Biochemist: A histidine sits among the leucines of a helix on our target, the RsbT co-antagonist protein RsbRD N-terminal domain-containing protein from Nitrospirota. Facing it is a helical minibinder of 87 residues.

The target sequence is: MLASRLVRLIEQHSEQLSRELSEKVWNSPRCSDLHKVPPDELRARASEIYRNLSDWLLDKPETEVEERYTELGARRAGQGVAFSHFLWAITETKAHMCAFIQREGLSESAVELHGELELIYLVNKFFDRALYYAAVGYERERTRIGTNLRRRKDDAQKVYL

The starting binder is: MSASQAREFVEEYARVKRLLRAEVERTRDEELKRLFREFQAAFRDFVAAYERVRRTGTPEAWAELERALAEIRERRMPAIFQQIRSR

Backbone model:
Amino acid sequence: MLASRLVRLIEQHSEQLSRELSEKVWNSPRCSDLHKVPPDELRARASEIYRNLSDWLLDKPETEVEERYTELGARRAGQGVAFSHFLWAITETKAHMCAFIQREGLSESAVELHGELELIYLVNKFFDRALYYAAVGYERERTRIGTNLRRRKDDAQKVYL
Amino acid sequence: MSASQAREFVEEYARVKRLLRAEVERTRDEELKRLFREFQAAFRDFVAAYERVRRTGTPEAWAELERALAEIRERRMPAIFQQIRSR
């Protein structure tokens, strides 16, 4: 990767970046349902992406990305987070990472600028896939919850009929 | 890809082109000059495809834009930077 310096810089600043993102998301009215998520969980999820960025962009197979974000989507549905709030938080994560890349990029040569451009493209592609799998997991869990709630209601009524 | 992302690629590759041109004008590397001319042609095609997306917005125009971007990213730029590294 031509931008390996920027990727290492993000990984080295992962604690700062996860704190900044967690605070931004926690205070945003567009994703206030995230108050239903344990704060340590929010920080840990953000930190994991920043700390392992090269793995997520370059090394992890598609099936691992699918499994991870399908699981995350199902978990947010189970926690009662509205889908639009969940989606906003993912969008903010992408924006926060891209803003750091642009701020810390050194556009002093064509090679460095091209590397920065390619990194932003890889980040966008990753988050596009993450959003898709997150939506799939969320929808599946919402359906499962609805089915179980209807079954419990039906079972309870059998006792009195 | 969004329209704003496409515009960003046009703007950033225009900047890459300007920086590469300065380097290419100083070099005696004829292969690098040839690869740069091929990139210039690919960039013109990419800009033309972007303008068609702006006019029409059809799925076919978007597919053409995606192909034009891929030509730059996956073939033309790697060849240039490989040539620079081999000097």

How do they meet?

Structural biologist: The structures and binding outcomes here are all computer predictions, with nothing measured. That histidine is His114, and the binder's first and third helices cover it along with its neighbours, including the target's Ala110, Val111, Leu113, Leu117 and Tyr121.

Biochemist: On the binder's third helix, Phe81 rests against the target's Leu2, Ala110, Val111 and His114. What's the verdict on asparagine in place of Phe81?

Structural biologist: Unfavourable, with far weaker predicted binding. The binder has no reliable placement on the target, possibly because a small polar amide suits this largely nonpolar patch poorly.

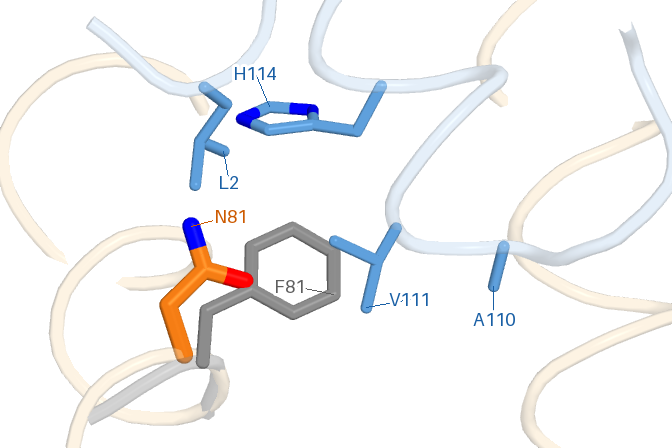
Asparagine (orange) in place of Phe81 (gray), overlaid on the earlier pose, with target residues Leu2, Ala110, Val111 and His114 in blue. Here and below, any dashes link polar atoms that lie close in one sampled model; the text follows the consensus of the predictions, so the two can differ.

Biochemist: Where does proline in place of Phe81, facing that same patch, stand relative to the starting design?

Structural biologist: Far behind it in the predictions, again without a convincing docked arrangement. Proline lacks a backbone amide hydrogen and probably distorts the helix. Phe81 stays for this comparison.

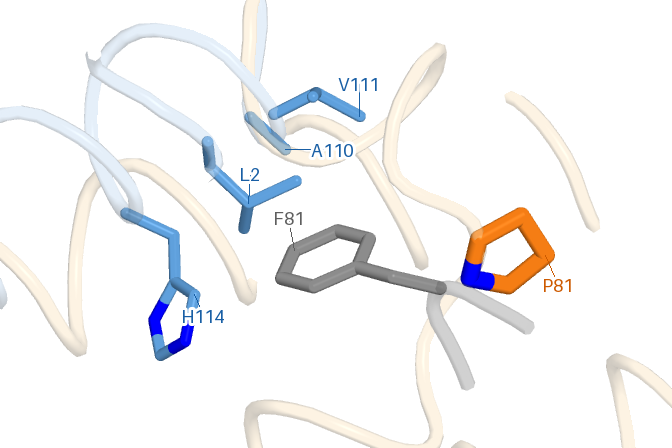
Proline in place of Phe81, overlaid on the earlier pose, with the target's Leu2, Ala110, Val111 and His114.

Biochemist: Glu8, on the binder's first helix, has no consistent target contact. Does isoleucine in place of Glu8 improve or worsen binding?

Structural biologist: It improves predicted binding, making this the best design so far. Ile8 only grazes the target's Gln102, but binder Gln5 now packs against and hydrogen bonds to target Asn124, and binder Phe9 reaches target Ile120. The benefit may be indirect, through how this end of the helix settles.

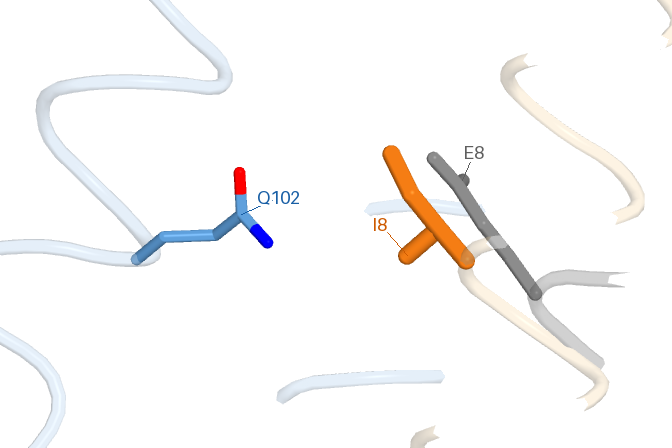
Isoleucine in place of Glu8, with the target's Gln102.

Biochemist: With Ile8 carried forward, binder Phe81 touches the target's Ala110, Val111 and His114. Does a design with valine in place of Phe81 hold on as well?

Structural biologist: Yes, and it is predicted to hold even better, so valine is kept. Val81 packs against target Val111, as binder Ile84 now does, and binder Arg73 meets target Glu118. Hydrogen bonds from binder Gln5 to target Asn124 and from binder Arg15 to the backbone of target Ser107 disappear. A smaller group that remains nonpolar may let the third helix sit closer.

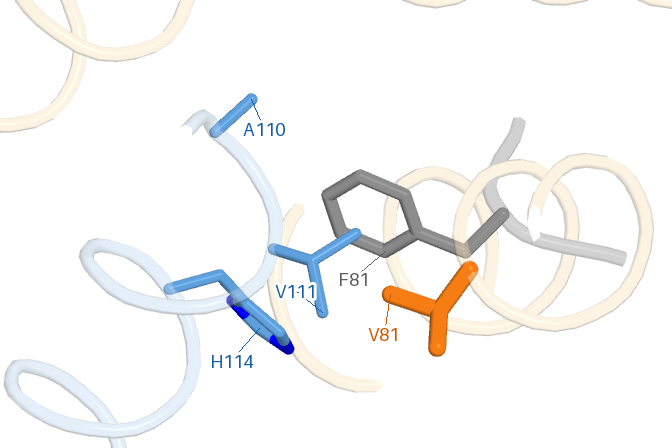
Valine in place of Phe81, with the target's Ala110, Val111 and His114.

Biochemist: Tyr13, on the binder's first helix, hydrogen bonds to target His114 and lies against Leu117. Is binding worse or better with serine in place of Tyr13?

Structural biologist: Far worse, as modelled, and no dependable pose emerges. Serine keeps a hydroxyl, but is presumably too short to reach the histidine or cover the leucine.

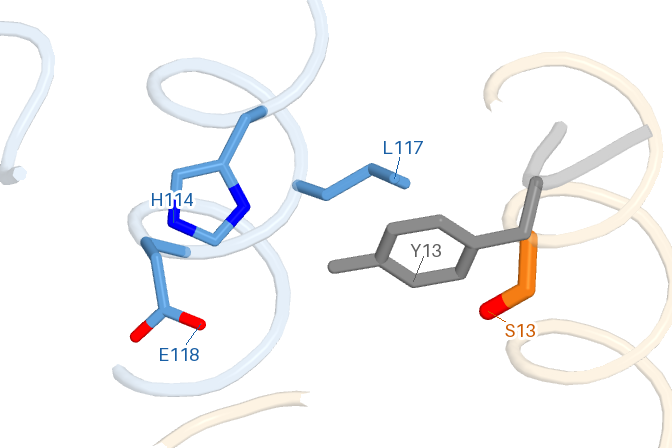
Serine in place of Tyr13, with the target's His114, Leu117 and Glu118.

Biochemist: Next door, binder Glu12 also leans on target Leu117. How does glycine in place of Glu12 fare?

Structural biologist: Favourably: predicted binding improves, and Gly12 joins Ile8 and Val81 in the best design so far. Glycine just brushes the target's Leu113 and Leu117. Binder Ile8 gains packing with target Ile120, while binder Arg73 loses its packing with target Glu118. Clearing a charged side chain from beside the leucines may outweigh glycine's usual cost to a helix.

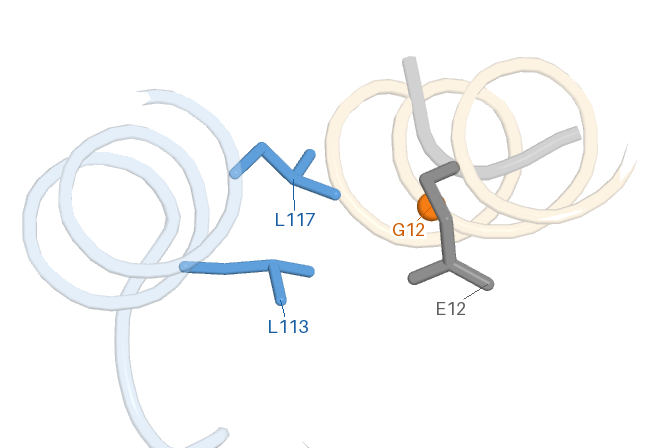
Glycine in place of Glu12, with the target's Leu113 and Leu117.

Biochemist: Binder Tyr13 still engages the target's His114 and Leu117. Where does valine in place of Tyr13 stand against the best design so far?

Structural biologist: Behind it in predicted binding. Valine scarcely reaches Leu117 and cannot hydrogen bond through its side chain, and binder Ile8 slips off target Ile120. Being nonpolar seems insufficient here.

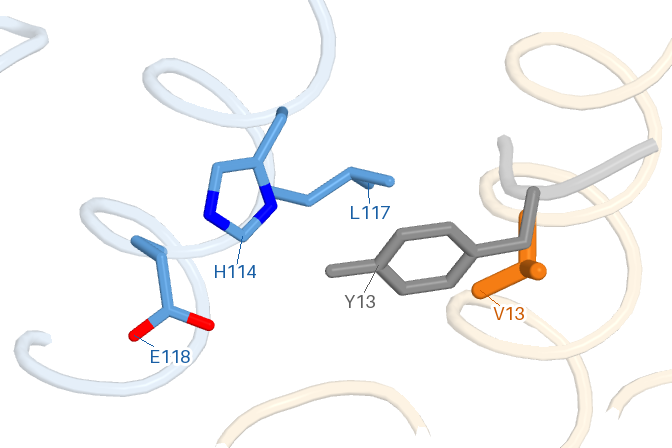
Valine in place of Tyr13, with the target's His114, Leu117 and Glu118.

Biochemist: Arg73, on the binder's third helix, forms a salt bridge with target Glu118 and rests on Tyr121. Does leucine in place of Arg73 help or hurt?

Structural biologist: Neither; the prediction looks neutral, so arginine stays. Leucine packs against both target residues. Binder Glu74 gains a hydrogen bond to target Tyr121 and binder Val81 meets target Leu2, while the binder's Gln5 and Ile8 lose their packing. These gains may offset the losses, including the salt bridge.

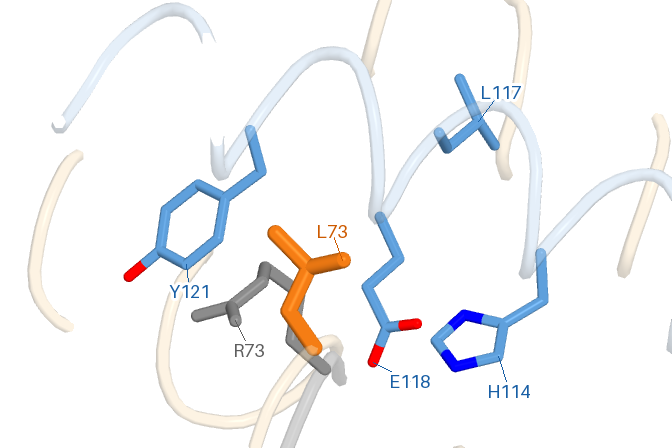
Leucine in place of Arg73, with the target's His114, Leu117, Glu118 and Tyr121.

Biochemist: With tyrosine in place of Arg73, opposite the same glutamate and tyrosine, does the binder hold on as well?

Structural biologist: No, it is expected to hold less well. The new ring touches target Tyr121 and binder Val81 reaches target Leu2, but the salt bridge goes and binder Ile8 leaves target Ile120. Unlike leucine, tyrosine offers no replacement contact with Glu118, which may explain the difference.

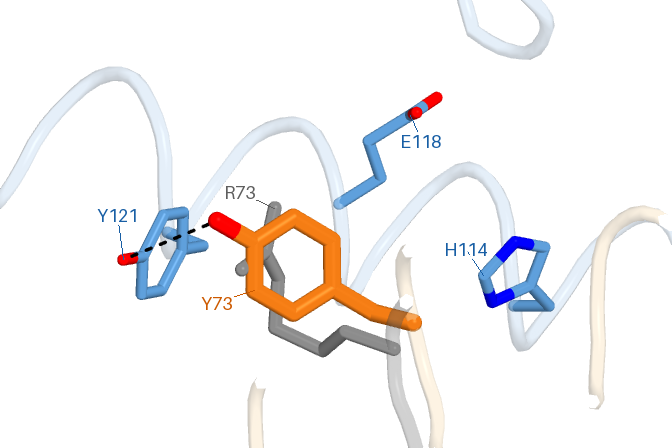
Tyrosine in place of Arg73, with the target's His114, Glu118 and Tyr121.

Biochemist: Early in the binder's first helix, Gln5 lies against target Asn124. Is binding worse or better with leucine in place of Gln5?

Structural biologist: Neither; it is computed to be about the same, and glutamine remains. Leucine touches the same asparagine, suggesting that this contact needs no amide from the binder.

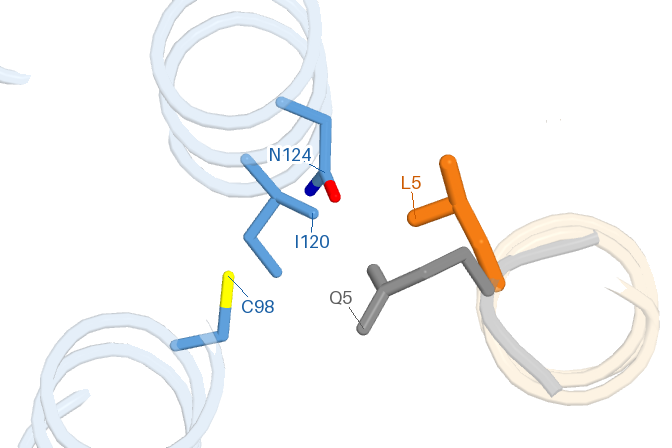
Leucine in place of Gln5, with the target's Cys98, Ile120 and Asn124.

Biochemist: And the verdict on arginine in place of Gln5, at that same contact with target Asn124?

Structural biologist: Neutral, with predicted binding essentially unchanged. Arginine keeps the contact and adds a salt bridge to target Asp128, but it also approaches the positive charge of target Lys94, and binder Ile8 loses target Ile120. The attraction and the penalties plausibly cancel.

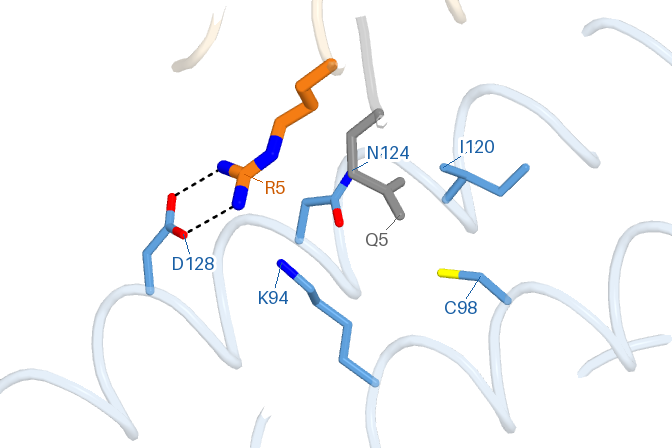
Arginine in place of Gln5, with the target's Lys94, Cys98, Ile120, Asn124 and Asp128.

Biochemist: Back to the binder tyrosine that meets the target's His114 and Leu117. Where does arginine in place of Tyr13 rank?

Structural biologist: Far behind the best design so far, by prediction. Arginine only skims Leu117, and the binder shifts. Its Phe39 meets the target's Val111 and His114, and its Phe43 also meets His114, while its Gln5, Ile8 and Leu19 part from the target's Asn124, Ile120 and Ser109, respectively. A flexible, charged chain apparently cannot seat the helix as tyrosine does.

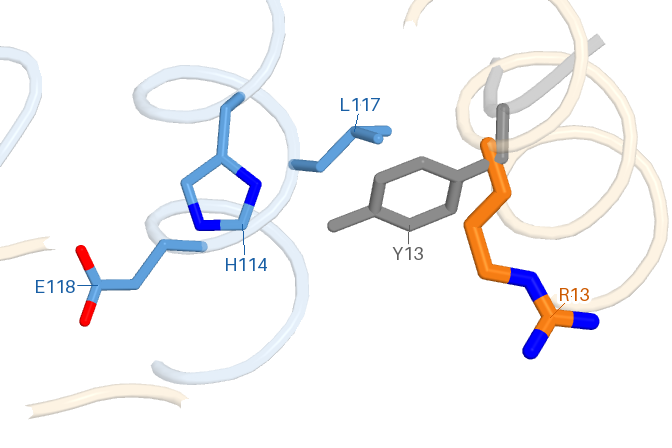
Arginine in place of Tyr13, with the target's His114, Leu117 and Glu118.

Biochemist: A turn further along, binder Val16 sits on target Leu113. Does isoleucine in place of Val16 improve or worsen binding?

Structural biologist: Neither, in the prediction, so valine stays. Isoleucine keeps Leu113 and reaches target His114, but binder Tyr13 loses its hydrogen bond to that histidine. One interaction seems to be traded for another.

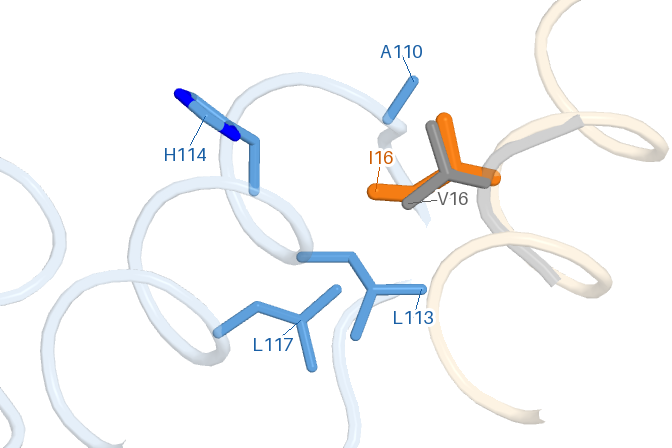
Isoleucine in place of Val16, with the target's Ala110, Leu113, His114 and Leu117.

Biochemist: Glu66, on the binder's third helix, makes no lasting contact with the target. Does the design hold on as well with alanine in place of Glu66?

Structural biologist: Yes, about as well, as modelled. Alanine has no regular partner on the target either, which probably explains the indifference. The mutation is not carried forward.

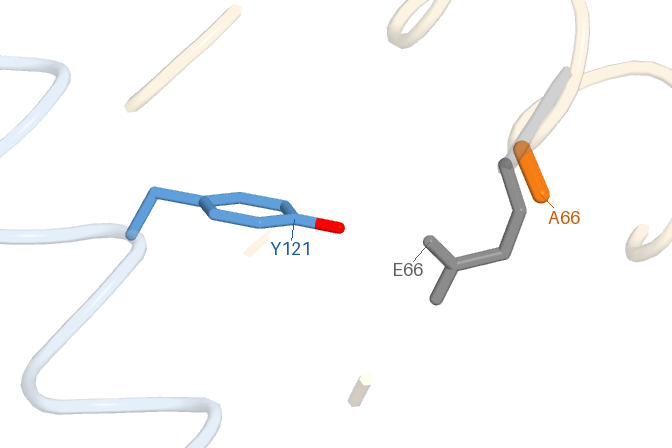
Alanine in place of Glu66, with the target's Tyr121.

Biochemist: Binder Ile8 packs against target Ile120 in the best design so far. Is binding worse or better with glutamine in place of Ile8?

Structural biologist: Neither; predicted binding is much the same, and isoleucine stays. Glutamine makes only glancing contact with the target's Gln102, Ile120 and Asn124. Perhaps the earlier gain here owes more to removing glutamate than to adding isoleucine, though the surrounding sequence differs between the two comparisons.

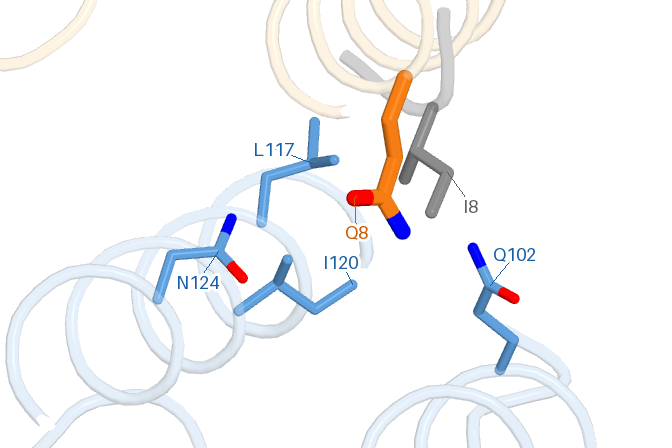
Glutamine in place of Ile8, with the target's Gln102, Leu117, Ile120 and Asn124.

Biochemist: Leu19, on the binder's first helix, touches the target's Ser109, Ala110 and Leu113. What's the verdict on glutamate in place of Leu19?

Structural biologist: Neutral for predicted binding, so leucine is retained. Glutamate keeps those contacts and adds Glu108 in the target's loop. Its carbon chain may supply the packing while its charge stays exposed to water.

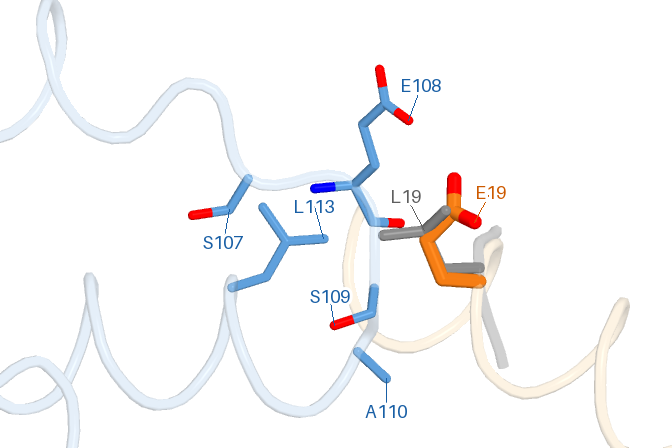
Glutamate in place of Leu19, with the target's Ser107, Glu108, Ser109, Ala110 and Leu113.

Biochemist: Binder Gln5 still rests on target Asn124. Where does histidine in place of Gln5 stand?

Structural biologist: Level with the best design so far, in predicted binding. Histidine touches the target's Lys94 as well as Asn124, without evident benefit, so this position seems tolerant. Glutamine stays.

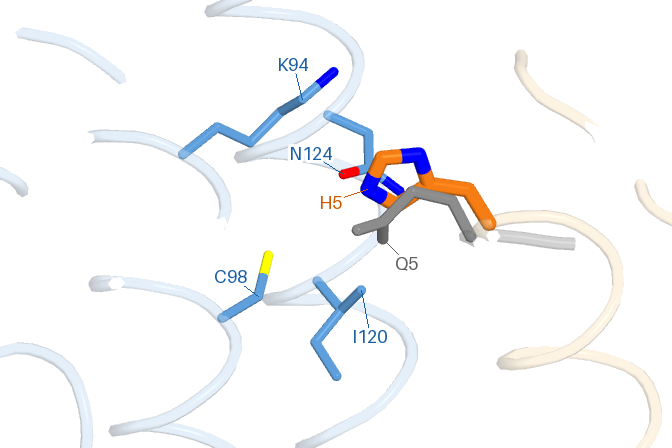
Histidine in place of Gln5, with the target's Lys94, Cys98, Ile120 and Asn124.

Biochemist: Which design is best overall?

Structural biologist: The one with isoleucine in place of Glu8, glycine in place of Glu12 and valine in place of Phe81. It is predicted to bind far better than the start, with a confidently modelled interface.

Its sequence is: MSASQARIFVEGYARVKRLLRAEVERTRDEELKRLFREFQAAFRDFVAAYERVRRTGTPEAWAELERALAEIRERRMPAIVQQIRSR

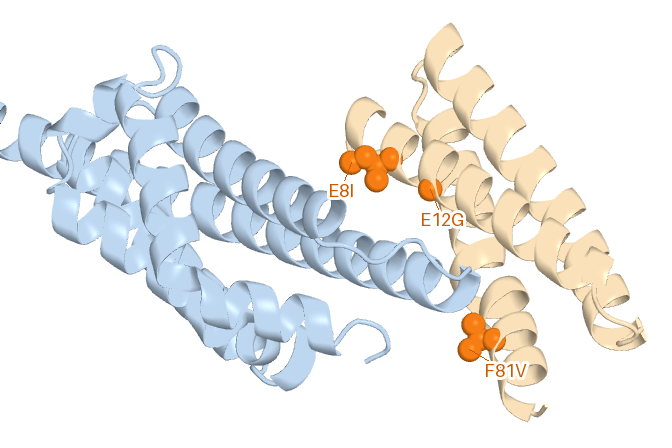
The whole final complex, with the target pale blue, the binder pale orange and the side chains that differ from the start as orange spheres.

Biochemist: So what does this target want from a binder?

Structural biologist: The predictions favour mostly nonpolar packing around a hydrogen bond to its His114. On the binder's first helix, Tyr13 supplies that bond and covers target Leu117, while the ring of Phe9 spans the target's Leu117, Ile120 and Tyr121. The binder's Arg15, Val16, Leu19 and Leu20 together cover the target's Ala110 and Leu113. From the third helix, Met77 meets target His114, Val81 and Ile84 share target Val111, and Leu69 and Arg73 rest on target Tyr121.

In the binder, they favour tyrosine at 13, a compact nonpolar side chain at 81, glycine over glutamate at 12 and an uncharged residue at 8. At 73, arginine or leucine serves, each reaching the target's Glu118 and Tyr121. Binder positions 5, 16, 19 and 66 tolerate the alternatives tried. The choices to avoid, on these predictions, are asparagine or proline at 81, tyrosine at 73, and serine, valine or arginine in place of Tyr13.